# Fitting a minibinder to a phasin's helical surface

Aromatic and aliphatic side chains line this helical site, with polar groups scattered among them. The chemical problem is to cover the oily surface without stranding those groups away from water or a partner. The target is a phasin domain-containing protein from Sphaerotilaceae, and the binder has 92 residues. Every structure and binding verdict here comes from computation, not experiment.

Target sequence: MIQQAQVELAKTFFEQSKKAFEQNYAAWSTVLSSQKAILESMRAGGAPFDVAADQFQKLIDFHEQQFRVTTDFMTKLQADYVKVVQQKTK

Starting binder: SKSEKSFKKLKKAIKKLNKAKKKLLKVLKKGGSSKKIKKAAKNIEKAQDKVDKALKKLIKDNGGSPLIFALYYYHRVHRLIFKRIIKFILNA

The two are predicted to dock like this:
């Protein structure tokens, strides 16, 4: 009974923490997509704008990669912590 | 170039941070004591400090583009959430 409540509290805490992080990523991703669209519309202006758009896309991809790595870490940390809580009440 | 060097520094700092994160996961899987968890978390914080420094240098070298700020605030939010998670684990 106490074990199950502690497990559910932990799951809620980790899910809320991931949600906050996801919201931050989503907000910045929207800003970056808008900036990318501006750069794409400027490609007709020649090579400096092509280079800028391509470099910006690589950095958007890097930002997404970091988000996924962090989210995976939080998920694994949650799973390991829940197991610790369950083992303590054995 | 300065931008390339700054980005390589950032990637290297992030690799070290990810290694420190893996060590915390190992401590938890082995049923680590509060003392071992605190030590692993402190090593993550030290690695986060190095990522902060690399991001600040990237901002300085690149003039503060929206993307570099996105990476900076992503890292700052992650640090805050990690601190809260460690407090929760150690107090539960």
């Amino acid at each position: 009974m106490i074990q199950q409540a502690q497990v559910e509290l932990a799951k809620t805490f980790f899910e809320q923490s991931k949600k906050a992080f996801e919201q931050n990523y989503a907000a910045w991703s929207t800003v970056l997509s808008s900036q990318k669209a501006i750069l794409e519309s400027m490609r007709a202006g020649g090579a400096p704008f092509d280079v800028a758009a391509d470099q910006f896309q690589k950095l958007i991809d890097f930002h997404e990669q970091q988000f996924r790595v962090t989210t995976d870490f939080m998920t694994k940390l949650q799973a390991d912590y829940v197991k610790v809580v369950q083992q303590k009440t054995k | 170039s300065k931008s390339e060097k700054s980005f390589k520094k950032l990637k290297k700092a992030i690799k070290k941070l990810n290694k420190a994160k893996k060590k915390l996961l190992k401590v938890l899987k082995k049923g680590g004591s509060s003392k071992k968890i605190k030590k692993a978390a402190k090593n993550i914080e030290k690695a986060q400090d190095k990522v902060d420094k690399a991001l600040k240098k990237l901002i300085k070298d690149n003039g503060g583009s929206p993307l570099i700020f996105a990476l900076y605030y992503y890292h700052r939010v992650h640090r805050l959430i990690f601190k809260r998670i460690i407090k929760f684990i150690l107090n539960a």

Helices 1 and 3 of this first working design face the target. Substitutions always refer to the binder.

## Histidine in place of Ala70, valine in place of Ile89

How does helix 3 take one larger and one smaller residue? The mutant scores far below the working design. Histidine keeps the target's Trp28 but loses its Leu32 and His63, while valine loses its Leu77. Either retreat could matter.

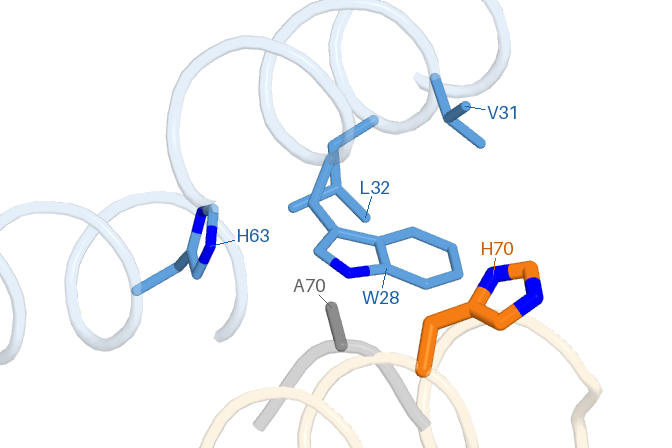
Histidine (orange) in place of Ala70 (gray), with target Trp28, Leu32 and His63 (blue). These views use one predicted model apiece and draw its polar contacts as dashes; a bond that most other predictions lack is treated as absent in the text.

## Tyrosine in place of Leu25, leucine in place of Ile89

What follows from changing both helices? Predicted binding is far weaker. Both original residues touch the target's Leu77, but the mutant cannot be placed reliably, leaving the cause unclear.

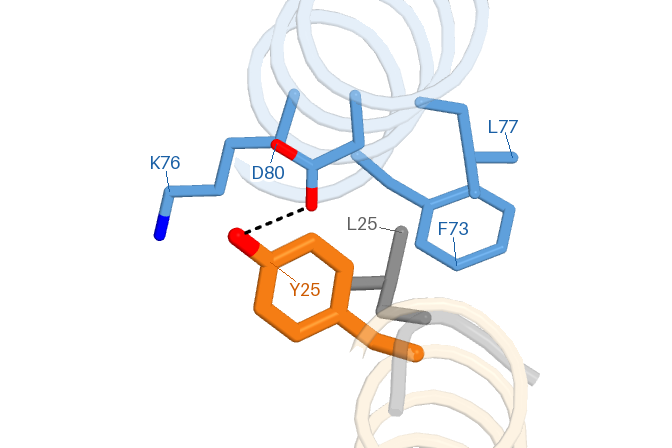
Tyrosine in place of Leu25, with target Phe73, Lys76 and Leu77.

## Histidine in place of Val77, valine in place of Phe88

What if helix 3 gains one ring and drops another? The mutant comes out behind in the prediction. Histidine trades the target's Asn24 for its Ala20 and Phe21. Valine loses the target's Leu9, perhaps covering that oily patch less fully.

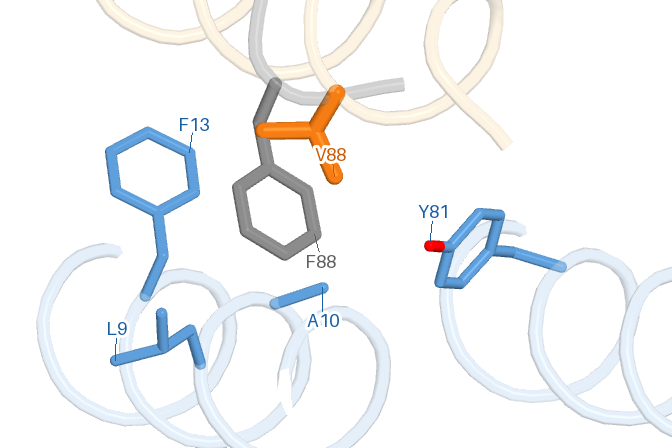
Valine in place of Phe88, with target Leu9, Phe13 and Tyr81.

## Methionine in place of Leu67, asparagine in place of Phe88

How do substitutions at opposite ends of helix 3 fare? They bring a large predicted loss. Both original residues meet hydrophobic target patches, which polar asparagine may suit poorly, but the mutant's placement is uncertain.

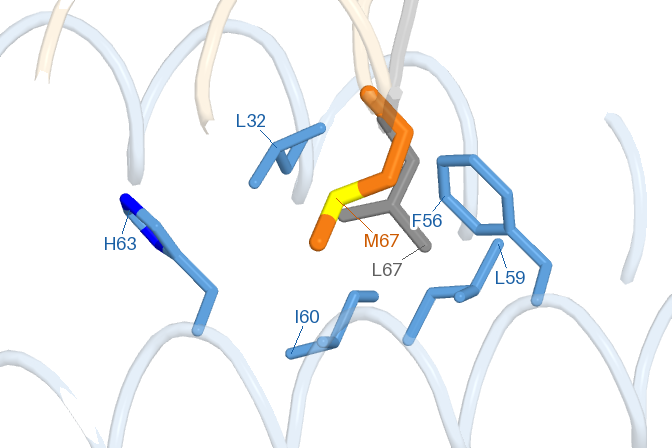
Methionine in place of Leu67, with target Leu32, Phe56 and Leu59.

## Tryptophan in place of Phe7, lysine in place of Leu24

What do added bulk and charge do on helix 1? The mutant falls far behind in the prediction. Originally, Phe7 meets the target's Leu59 and Phe62, and Leu24 its Leu77. Crowding or buried charge is plausible, though no dependable structure shows either.

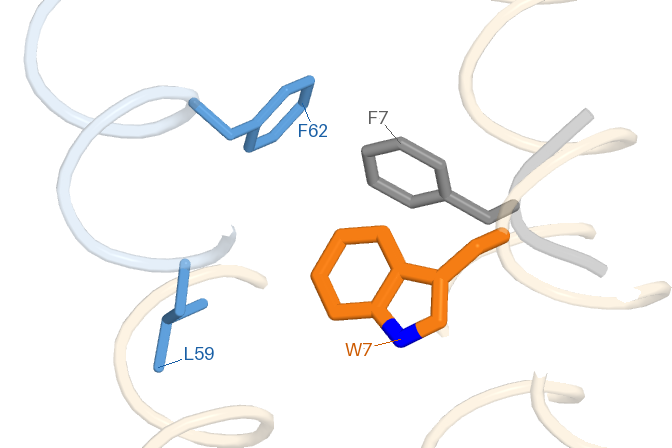
Tryptophan in place of Phe7, with target Leu59 and Phe62.

## Isoleucine in place of Leu24, valine in place of Phe88

What about two side chains that branch near the backbone? Predicted binding is much weaker, with no trustworthy arrangement. Such residues can strain helices, and valine offers the target's Phe13 and Tyr81 less surface, but these explanations are conjecture.

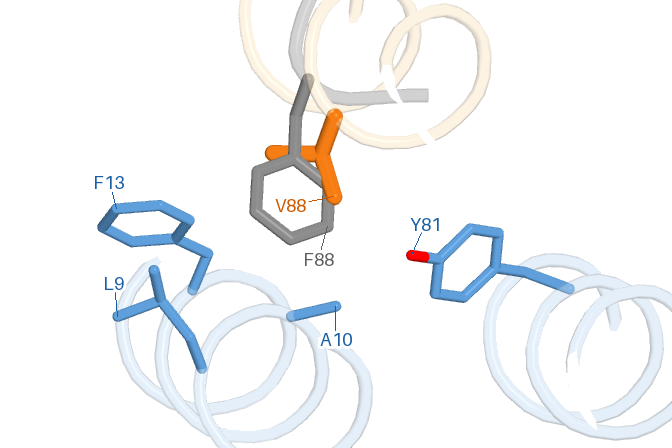
Valine in place of Phe88, with target Ala10, Phe13 and Tyr81.

## Isoleucine in place of Pro66, methionine in place of Ile89

How does longer reach at both ends of helix 3 fare? It yields a predicted gain, and both substitutions are kept. Proline only grazes the target, whereas isoleucine rests against its Trp28, Val31, Gln35 and Phe56. Methionine retains the target's Leu77 and Tyr81 and adds its Phe14. Fuller hydrophobic coverage probably helps, though neither substitution is tested alone.

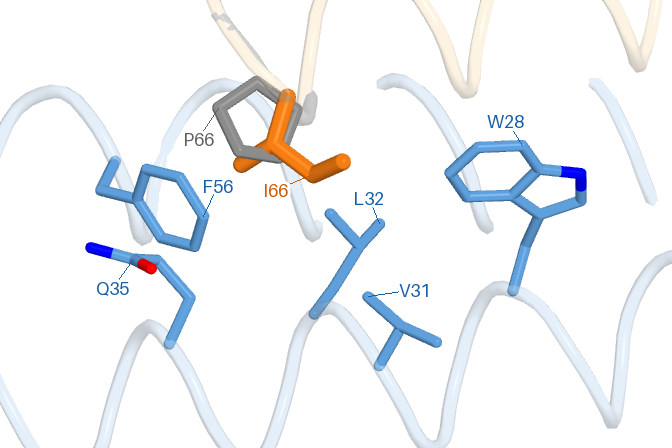
Isoleucine in place of Pro66, with target Trp28, Val31 and Phe56.

## Isoleucine in place of Lys21, glycine in place of Phe82

What happens when a charge and a ring go? The mutant scores far below the new working design and has no reliable placement. Both original residues contact the target's Phe73. Glycine may leave a hollow there and loosen helix 3.

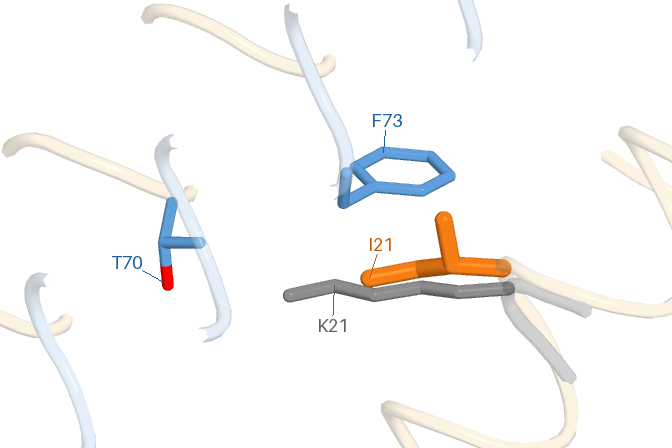
Isoleucine in place of Lys21, overlaid on the earlier pose, with target Thr70 and Phe73.

## Methionine in place of Lys21, tryptophan in place of Ala70

Does more hydrophobic surface on both helices help? Predicted binding is weaker. Methionine keeps the target's Phe73 and tryptophan adds its His63, but binder Ile66 loses the target's Trp28 and Val31. The large ring may displace its neighbour.

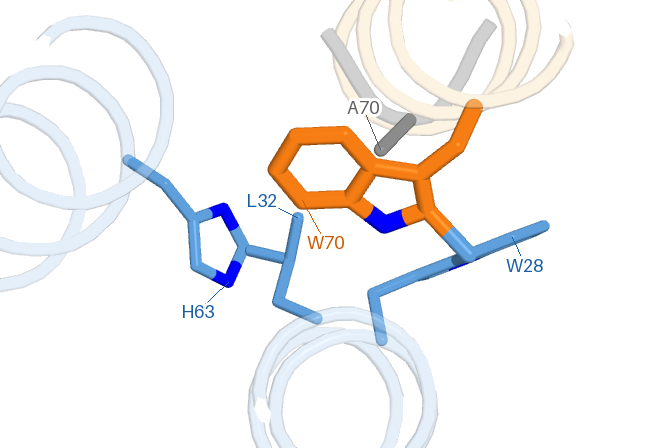
Tryptophan in place of Ala70, with target Trp28, Leu32 and His63.

## Valine in place of Leu67, asparagine in place of Ala92

What do a shorter helix 3 side chain and a polar terminus bring? The mutant comes out ahead in the prediction and becomes the working design. Valine keeps the target's Leu32, Phe56 and Leu59 and adds its Ile60, suggesting a closer fit. Position 92 remains at the fringe, although it could contribute.

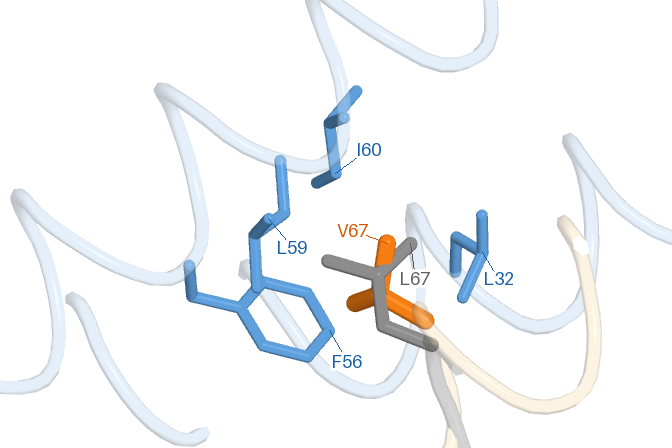
Valine in place of Leu67, with target Leu32, Phe56, Leu59 and Ile60.

## Leucine in place of Lys11, phenylalanine in place of Ile81

How does removing a charge and adding a ring fare? The result is a predicted loss. Leucine keeps the target's Phe62 and phenylalanine adds its Ser17, but contacts elsewhere with its Leu59 and Ile60 lapse. The ring may shift the binder's seating.

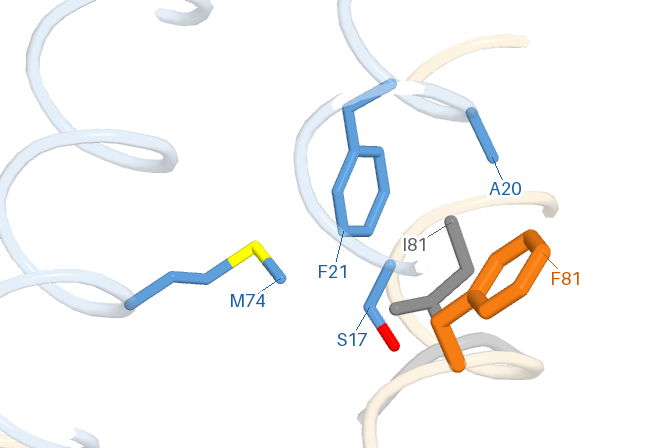
Phenylalanine in place of Ile81, with target Ser17, Ala20 and Phe21.

## Arginine in place of Lys29, leucine in place of Val77

What do two conservative enlargements achieve? Predicted binding is about the same, and neither is kept. Arginine forms a salt bridge with the target's Asp80, and leucine adds its Phe21 while retaining its Asn24. Extra contacts need not improve the prediction.

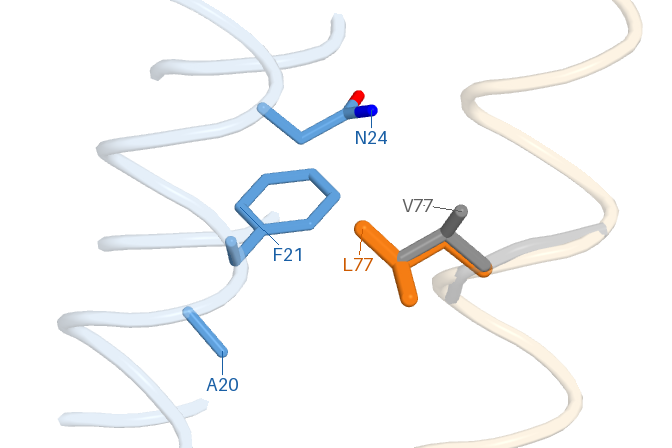
Leucine in place of Val77, with target Phe21 and Asn24.

## Tryptophan in place of both Ile66 and Met89

How do large rings suit the ends of helix 3? The predicted loss is large. Position 66 loses steady contact with the target, including its Leu32 and Phe56, while position 89 trades the target's Phe14 for its Asp80. The rings may be too bulky to settle.

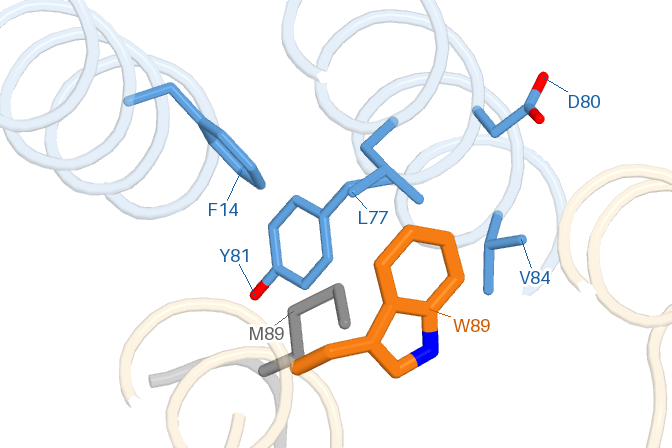
Tryptophan in place of Met89, with target Phe14, Asp80 and Tyr81.

## Arginine in place of Lys29, methionine in place of Tyr74

What if arginine accompanies a flexible residue within helix 3? This mutant scores above the working design and replaces it. Methionine gives up tyrosine's hydrogen bonds to the target's Thr70 and Gln66 backbone, keeps its Phe21, His63 and Gln66 as neighbours, and adds its Phe67. Arginine again bridges to the target's Asp80. Since the earlier arginine mutant scores level, methionine's adaptable fit is the likelier cause, though it is not isolated.

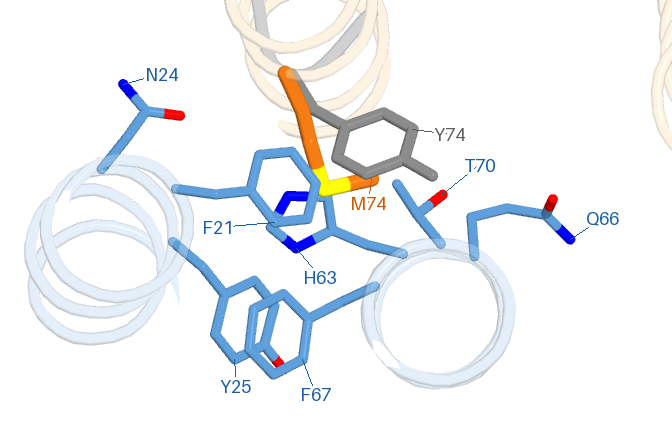
Methionine in place of Tyr74, with target Phe21, Gln66, Phe67 and Thr70.

## Methionine in place of Leu71, alanine in place of His78

How does helix 3 respond to more flexibility and less bulk? The prediction hardly moves, so the working design stays. Methionine loses the target's Gln66, and alanine keeps only its Phe21. Binder Ile81 now reaches the target's Met74, possibly compensating.

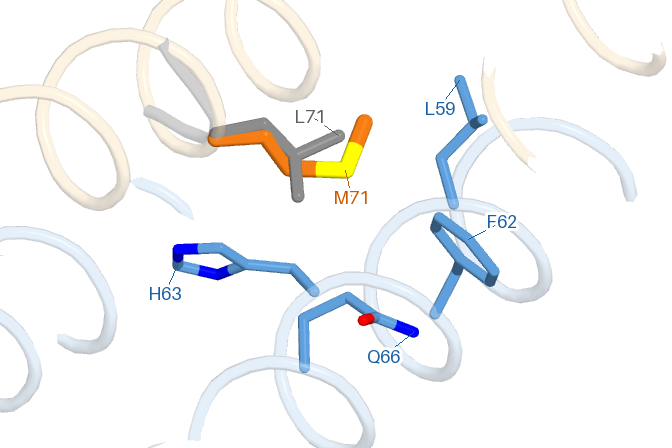
Methionine in place of Leu71, with target Phe62, His63 and Gln66.

## Methionine in place of both Lys11 and Phe88

What does a new methionine on each helix do? The mutant scores about level and is not kept. Position 11 still touches the target's Phe62. Position 88 exchanges the target's Leu9 for its Phe14, suggesting that a long nonpolar chain can stand in for the ring.

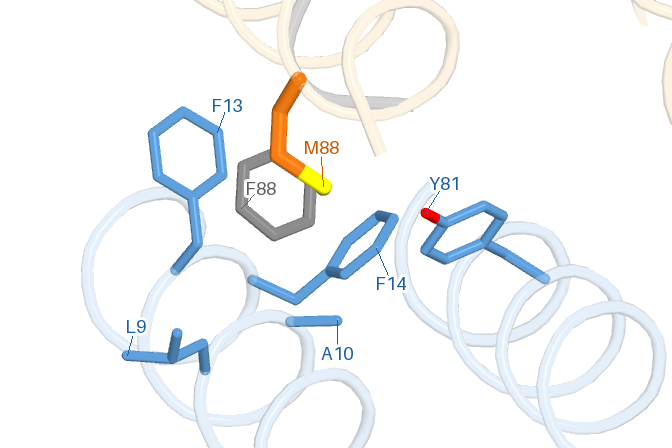
Methionine in place of Phe88, with target Leu9, Phe13 and Phe14.

## Glutamine in place of Leu28, aspartate in place of Phe88

How do polar residues fare late in each helix? Predicted binding is weaker. Glutamine keeps only the target's Asp80, losing its Leu77, Tyr81 and Val84, while aspartate keeps only its Phe13. Both probably match this oily region poorly.

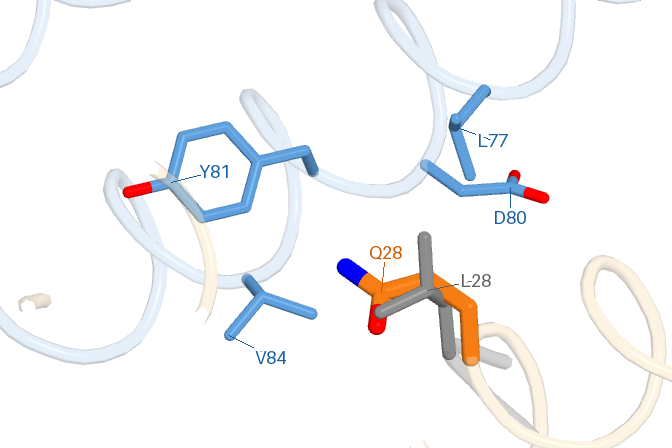
Glutamine in place of Leu28, with target Leu77, Asp80, Tyr81 and Val84.

## What this target wants from a binder

The best design carries Arg29, Ile66, Val67, Met74, Met89 and Asn92. Its predicted binding is far stronger than the starting binder's, and its interface is modelled with confidence.

Final binder: SKSEKSFKKLKKAIKKLNKAKKKLLKVLRKGGSSKKIKKAAKNIEKAQDKVDKALKKLIKDNGGSIVIFALYYMHRVHRLIFKRIIKFMLNN

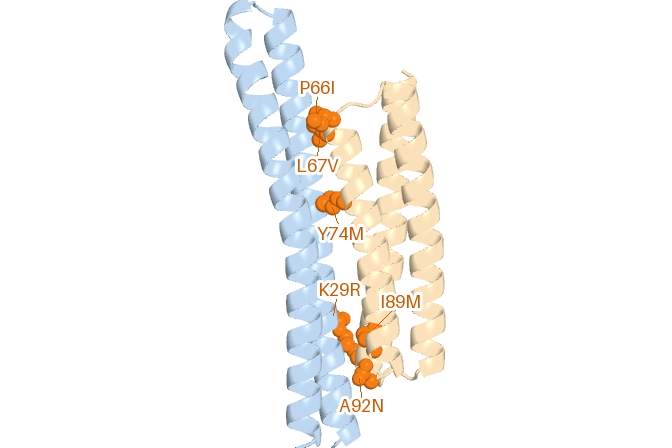
The final complex, with the target pale blue, the binder pale orange and substituted side chains as orange spheres.

The predictions favor a long hydrophobic face with carefully sized side chains. At one end, binder Ile66 and Val67 cover the target's Leu32 and Phe56, with a small alanine nearby at binder position 70. In the middle, flexible binder Met74 meets the target's Phe21 and Phe67. At the other end, binder Leu28, Met89 and either phenylalanine or methionine at 88 surround the target's Tyr81. Binder Phe7, Leu24, Leu25 and Phe82 supply further nonpolar contacts, while Arg29 offers a salt bridge of unproven benefit.

The predictions disfavor rings at binder position 70, tryptophans at 66 and 89, small or polar residues at 88, glutamine at 28 and glycine at 82. Each warning comes from paired substitutions, so the blame for any single residue remains an inference.